The starting design was a 63-residue helical minibinder directed against a HicB family protein from Actinomycetota, shown here as what may be a single domain.

Target sequence: MKTYQASVERDGKFWLIHIPGIGVTQARHLRELDEMARDLVVAMTGETPDSFSLEVTTRLPEEVQEHLRKAAQLRAESSRTQSEAAAEIRIAARQLVDAGLPLRDVGKLLGVSYQRAHQLAS

Starting design: SEEERRLAEELDRLVEALGPSNARAQYYKRLAERARREPGDGIRTLRFAIEILTRELERLRAA

The binder's second and third helices lay against the target's strands and an adjoining helix. From helix 2, Tyr27 rested on target Thr25, Asp39, Leu40, Ala43 and Met44, while Arg24 and Tyr28 hydrogen-bonded to the target's backbone and Arg34 paired with target Glu35. Asp41, in the following loop, lay against target Phe14 and Arg28. From helix 3, Arg44 paired with target Asp11, Thr45 bonded to target Gln26, and Phe48 and Ile52 covered the strand surface around target Val24.

All structures and outcomes described here were computed, and none was measured.

## Round 1: R24E, R44N, F48M

With R24E, R44N and F48M, predicted affinity fell. Glu24 kept contact with target Met44 but lost the hydrogen bond to the backbone of target Ile22. Asn44, short and neutral, gave up the salt bridge to target Asp11, and Met48 only grazed the strands that the phenyl ring had covered. Any of these losses could have contributed, and the starting design remained the reference.

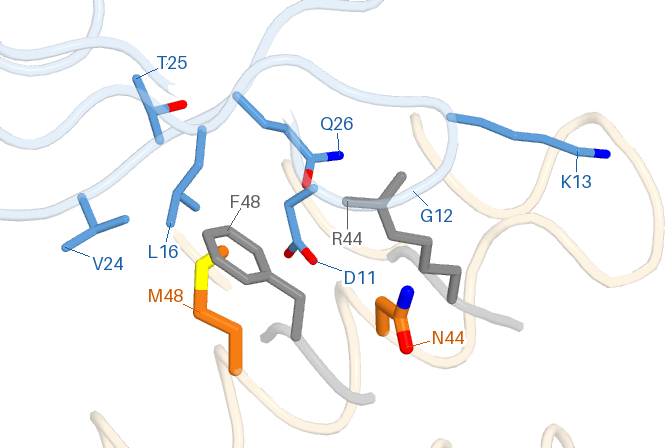
F48M and R44N near target Asp11, Leu16 and Val24, with old side chains in gray, new ones in orange and target residues in blue. The close-ups each come from a single predicted structure, whose polar contacts are dashed; some don't hold up in repeat predictions, and the text doesn't count them.

## Round 2: A23K

A23K was predicted to be tolerated, with no clear gain. Like alanine, the helix 2 lysine only brushed target Ala43 and Met44, suggesting room at this edge for a longer side chain. It was not retained.

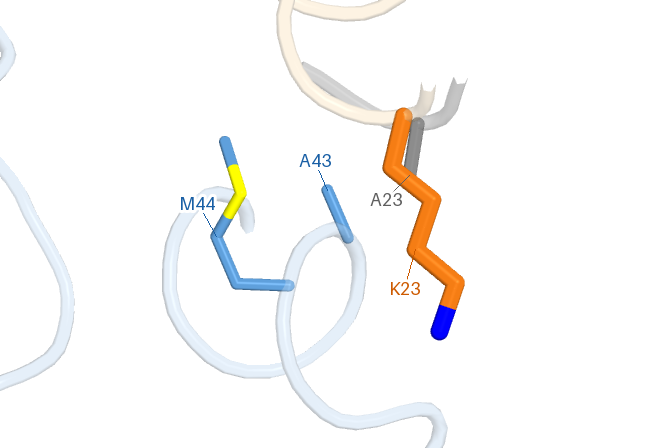
A23K beside target Ala43 and Met44.

## Round 3: R24K, Y28G, F48Y

The combination of R24K, Y28G and F48Y was predicted to be severely damaging. The variant could not be placed reliably, so its contacts are unknown. Glycine removed the side chain that had bonded to the backbone of target Val24 and may have destabilized helix 2, although the other replacements could also have been responsible.

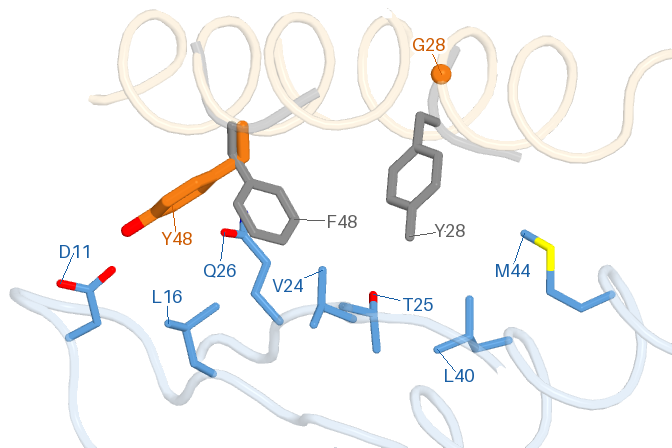
F48Y and Y28G, laid onto the earlier pose, near target Leu16, Val24 and Met44.

## Round 4: R30F, E38Q, R44K

Predicted binding was much weaker with R30F, E38Q and R44K, and no dependable complex emerged. Arg30 and Glu38 had been marginal contacts, whereas Arg44 had engaged target Asp11 and Phe14. Lysine preserves the charge but lacks arginine's flat, hydrogen-bonding guanidinium group, a possible cause that was not isolated.

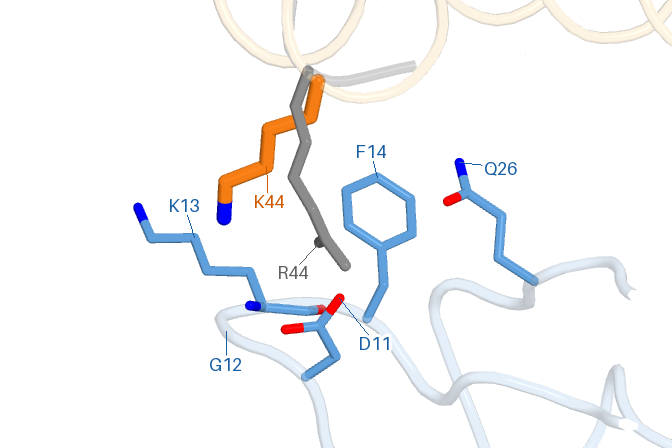
R44K, laid onto the earlier pose, near target Asp11 and Phe14.

## Round 5: L31Y, T45S, I52V

After L31Y, T45S and I52V, the modelled interface deteriorated sharply and the binder's position became uncertain. Tyrosine put a large ring and a hydroxyl where leucine had skimmed target Thr25, Gln26 and Met36. The other replacements trimmed helix 3 side chains facing target Gln26 and Val24. Their separate effects could not be resolved.

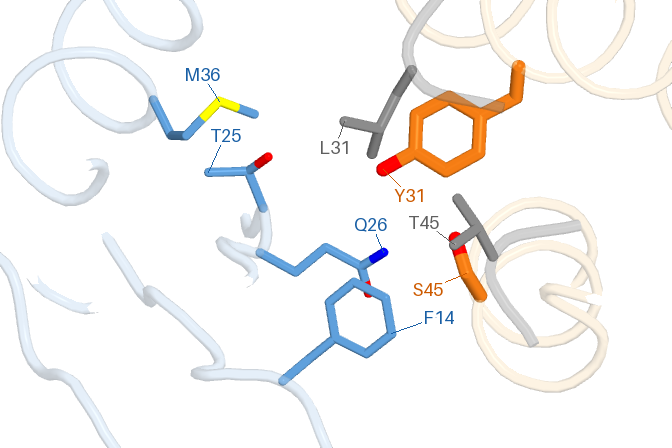
L31Y and T45S, laid onto the earlier pose, near target Thr25, Gln26 and Met36.

## Round 6: L31A, D41P, R44Q

Predicted affinity dropped steeply with L31A, D41P and R44Q, which yielded no trustworthy pose. Alanine shortened the side chain facing target Thr25, proline would constrain the loop beside target Phe14, and glutamine could not form a salt bridge with target Asp11. Each was a plausible liability.

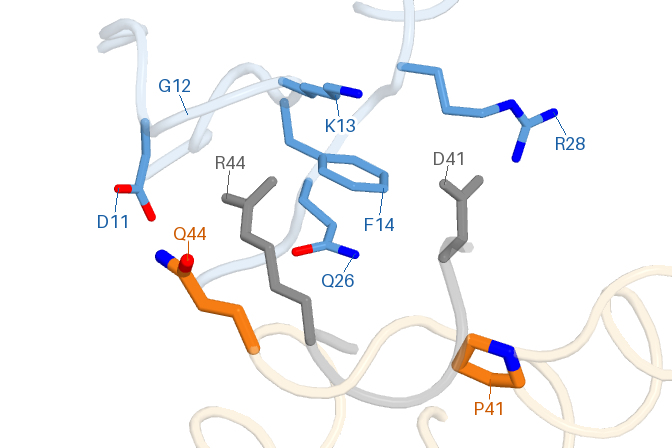
R44Q and D41P, laid onto the earlier pose, near target Asp11, Phe14 and Arg28.

## Round 7: R34G

R34G alone made predicted binding far weaker. The salt bridge to target Glu35 disappeared, glycine formed no lasting contact, and binder Arg44 no longer lay closely against target Asp11. The penalty may have reflected both the lost charge pair and glycine's poor support of a helix.

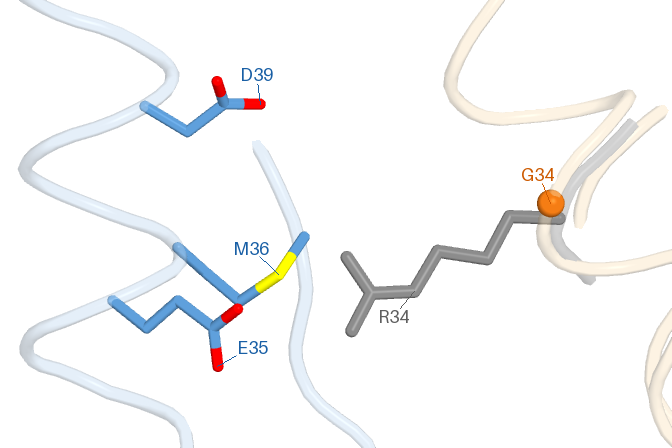
R34G near target Glu35, Met36 and Asp39.

## Round 8: D41L

D41L was predicted to be highly damaging. Aspartate had sat against target Phe14 and Arg28, whereas leucine lay against target Gln26. Binder Tyr28 gained contact with target Met44, but binder Arg44 lost its bond to the backbone of target Asp11. A small acidic residue probably suited this loop, next to a target arginine, better than a hydrophobic one.

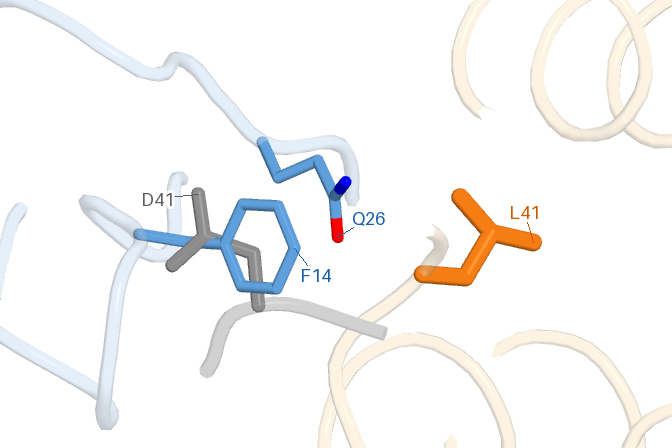
D41L near target Phe14 and Gln26, with the old binder laid onto the new pose.

## Round 9: R24Y, D41Q, R44M

Predicted affinity decreased with R24Y, D41Q and R44M. Tyr24 stayed against target Met44 without arginine's hydrogen bond, Gln41 bonded to target Gln26, and Met44 of the binder lay against target Glu9 and Asp11 with no charge to pair with them. The binder shifted, and the links from Arg34 to target Glu35 and from Thr45 to target Gln26 broke. New packing by binder Tyr28 and Leu31 apparently did not compensate.

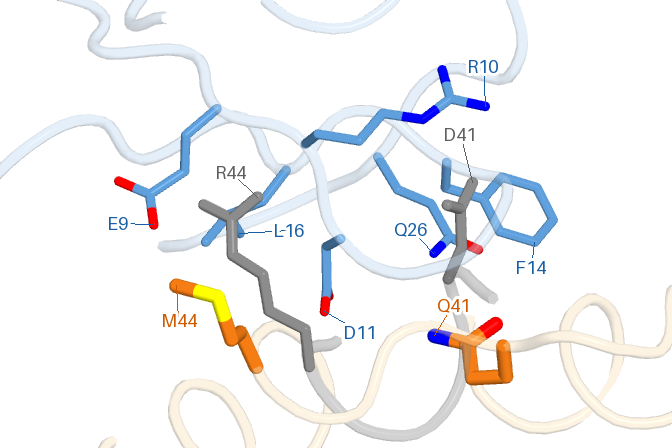
R44M and D41Q near target Glu9, Asp11 and Gln26, with the old binder laid onto the new pose.

## Round 10: L31F

With L31F, the modelled interface improved, and this variant became the reference. Leucine had made only glancing contacts, but the phenyl ring settled against target Thr25, probably filling the space between helix 2 and the strand more fully. The binder shifted, bringing Tyr28 against target Val24 and Met44, and Arg34 against target Phe14.

The gain came despite the loss of binder Arg34's salt bridge to target Glu35 and of Asp41's contact with target Phe14. Binder Arg44 lost its bond to the backbone of target Asp11 and now paired with target Glu9, while binder Gly40 formed a backbone-to-backbone hydrogen bond with target Lys13.

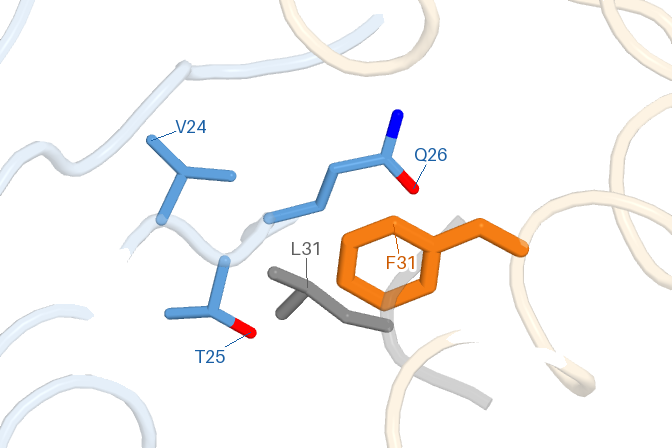
L31F near target Val24, Thr25 and Gln26, with the old binder laid onto the new pose.

## Round 11: A23K

On the new reference, A23K left predicted affinity essentially unchanged. Alanine had no persistent contact, and lysine only just reached target Ala43, apparently too little to matter. The replacement was not kept.

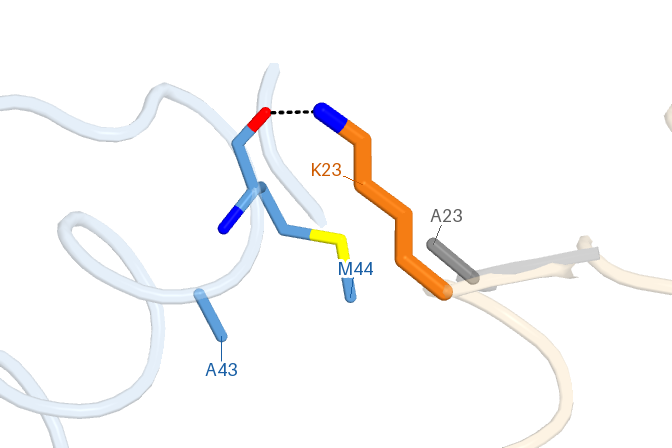
A23K next to target Ala43 and Met44.

## Round 12: Y28V, F31M, R44K

Y28V, F31M and R44K together caused a large fall in predicted affinity, leaving no reliable pose. They removed the aromatic rings lying against target Val24, Thr25 and Met44, along with the guanidinium group paired with target Glu9. Lost aromatic packing was a reasonable explanation, but the lysine could not be excluded.

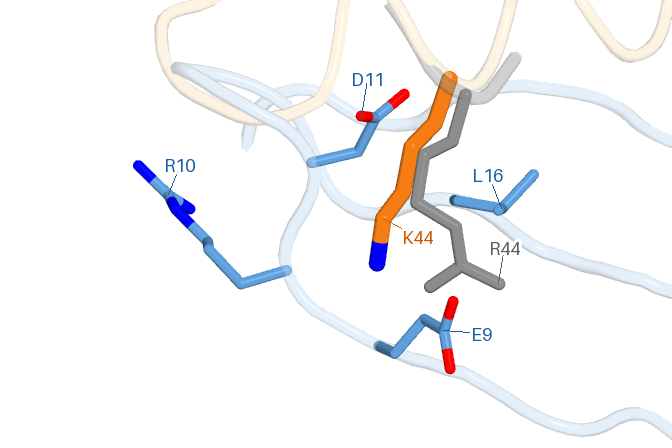
R44K, laid onto the earlier pose, near target Glu9, Asp11 and Leu16.

## Round 13: T45S

T45S was predicted to be tolerated, without clear benefit. Serine kept threonine's hydrogen bonds to target Asp11 and added one to target Gln26, but lost contact with target Leu16. Binder Phe31 also met target Gln26. The shared hydroxyl seemed to matter more than threonine's methyl group, and the reference was unchanged.

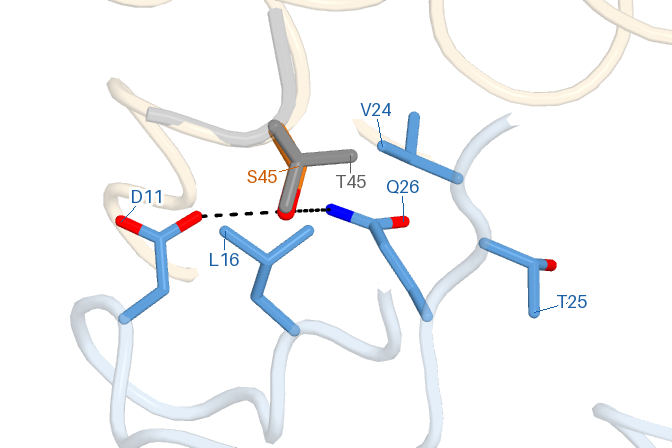
T45S near target Asp11, Leu16 and Gln26.

## Round 14: R34W, G40K, G42S

The modelled interface deteriorated greatly with R34W, G40K and G42S. Arg34 had rested on target Phe14 and bonded to target Gln26, whereas tryptophan found no stable partner. Lys40 lay against target Phe14 but lacked glycine's backbone bond to target Lys13, and Ser42 remained peripheral. The lost hydrogen bonds, or reduced loop flexibility, may have accounted for the result.

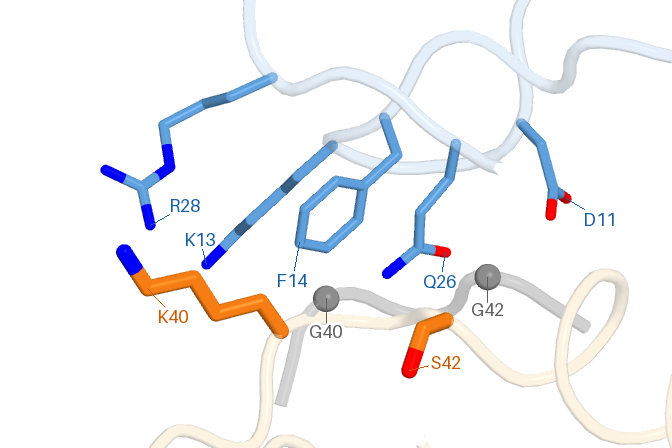
G40K and G42S near target Lys13, Phe14 and Gln26.

## Round 15: A23K, R24V, A35N

Predicted binding was stronger with A23K, R24V and A35N, and all three were carried into the reference. Lys23 now bonded to the backbone of target Met44, the compact Val24 of the binder kept arginine's contact with that methionine, and Asn35 lightly touched target Phe14 and Gln26. Binder Phe31, Glu38 and Thr45 gained contacts with target Gln26, Arg28 and Val24, respectively, while Arg34 left target Phe14.

Since A23K alone had been neutral, the gain probably required at least one of its companions. Removing the neighboring arginine may have let the lysine approach the target, but no variant tested this separately.

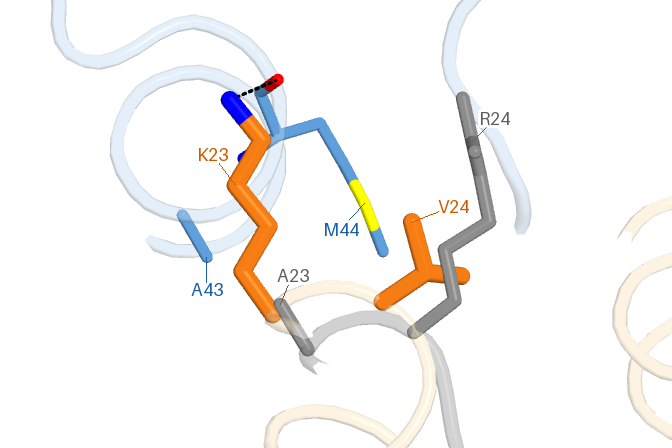
R24V and A23K beside target Ala43 and Met44.

## Round 16: G40E

Predicted affinity decreased sharply with G40E. The backbone bond to target Lys13 was lost, and glutamate only skirted target Lys13 and Arg28 despite their opposite charge. The binder moved toward target Met36 and Asp39, and its Tyr28 and Phe31 lost their packing against target Val24, Met44 and Thr25. Glycine probably allowed a loop shape or close approach that larger residues could not.

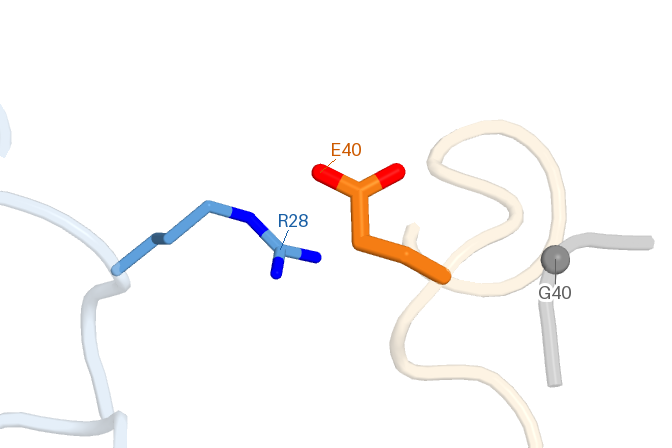
G40E near target Arg28, with the old binder laid onto the new pose.

## Round 17: I43L

I43L had no appreciable effect on predicted binding and was not adopted. Isoleucine had only grazed target Asp11, while Leu43 bonded to it through the binder's backbone. This suggested that the exact shape of this helix 3 side chain mattered little.

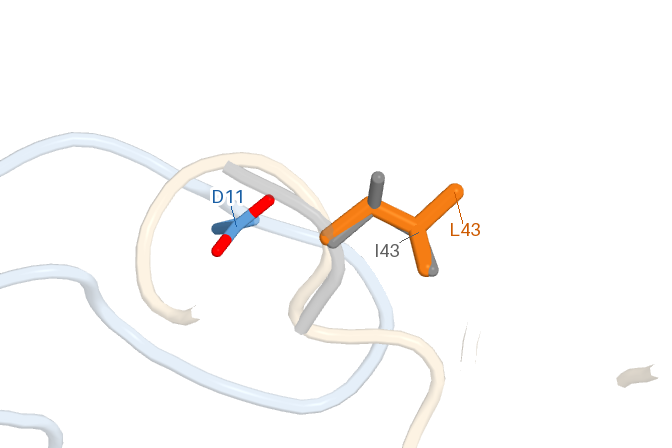
I43L beside target Asp11.

## Round 18: K23L, G40W, R44H

K23L, G40W and R44H were predicted to be very damaging, and no credible placement was obtained. Leucine could not make lysine's side-chain bond to target Met44, tryptophan added bulk at the glycine next to target Lys13, and mostly neutral histidine was a poor partner for target Glu9. The result agreed with the earlier sensitivity of position 40 without isolating it.

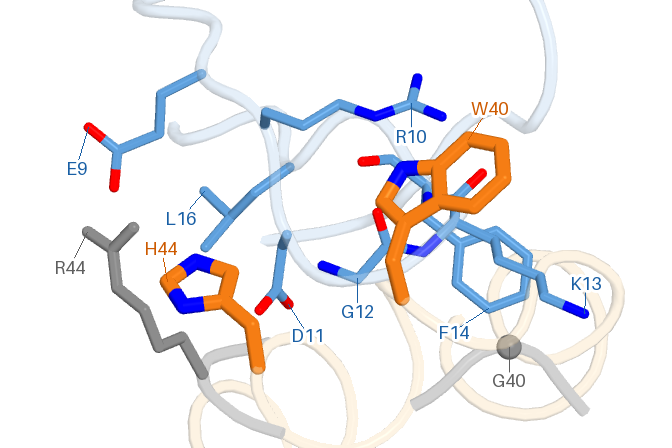
R44H and G40W, laid onto the earlier pose, near target Glu9, Asp11 and Lys13.

## The resulting design and the target's preferences

The best design was the reference from round 15, carrying A23K, R24V, L31F and A35N. Its interface was modelled with confidence, and its predicted binding was far stronger than that of the starting design.

Final design: SEEERRLAEELDRLVEALGPSNKVAQYYKRFAERNRREPGDGIRTLRFAIEILTRELERLRAA

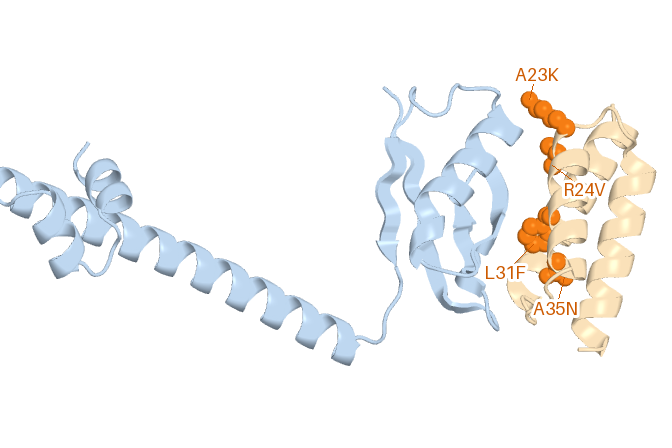
The whole final complex, with the target in pale blue, the binder in pale orange and side chains that differ from the start as orange spheres.

The predictions favored an aromatic binder face over the target's strand from Val24 to Gln26 and its neighboring helix. Tyr27 and Tyr28 combined ring packing with hydrogen bonds to target Thr25 and Val24, while Phe48 and Ile52 covered target Val24 from helix 3. Among these contacts, only the benefit of phenylalanine at binder position 31 was isolated. Near target Met44, binder Lys23 and Val24 were favored as part of a set with Asn35.

At the polar end, the predictions favored glycine at binder position 40 for the backbone bond to target Lys13, and a small hydroxyl side chain at position 45 for target Asp11. Binder Glu38 supplied an acidic partner for target Arg28, and Arg44 a basic one for target Glu9. Every variant lacking Arg44 fared worse, although each carried other replacements.

The clearest choices to avoid were glutamate at binder position 40 and, at least in the starting pose, glycine at 34 and leucine at 41. Combinations that removed the aromatic rings at binder positions 28, 31 or 48 were also disfavored.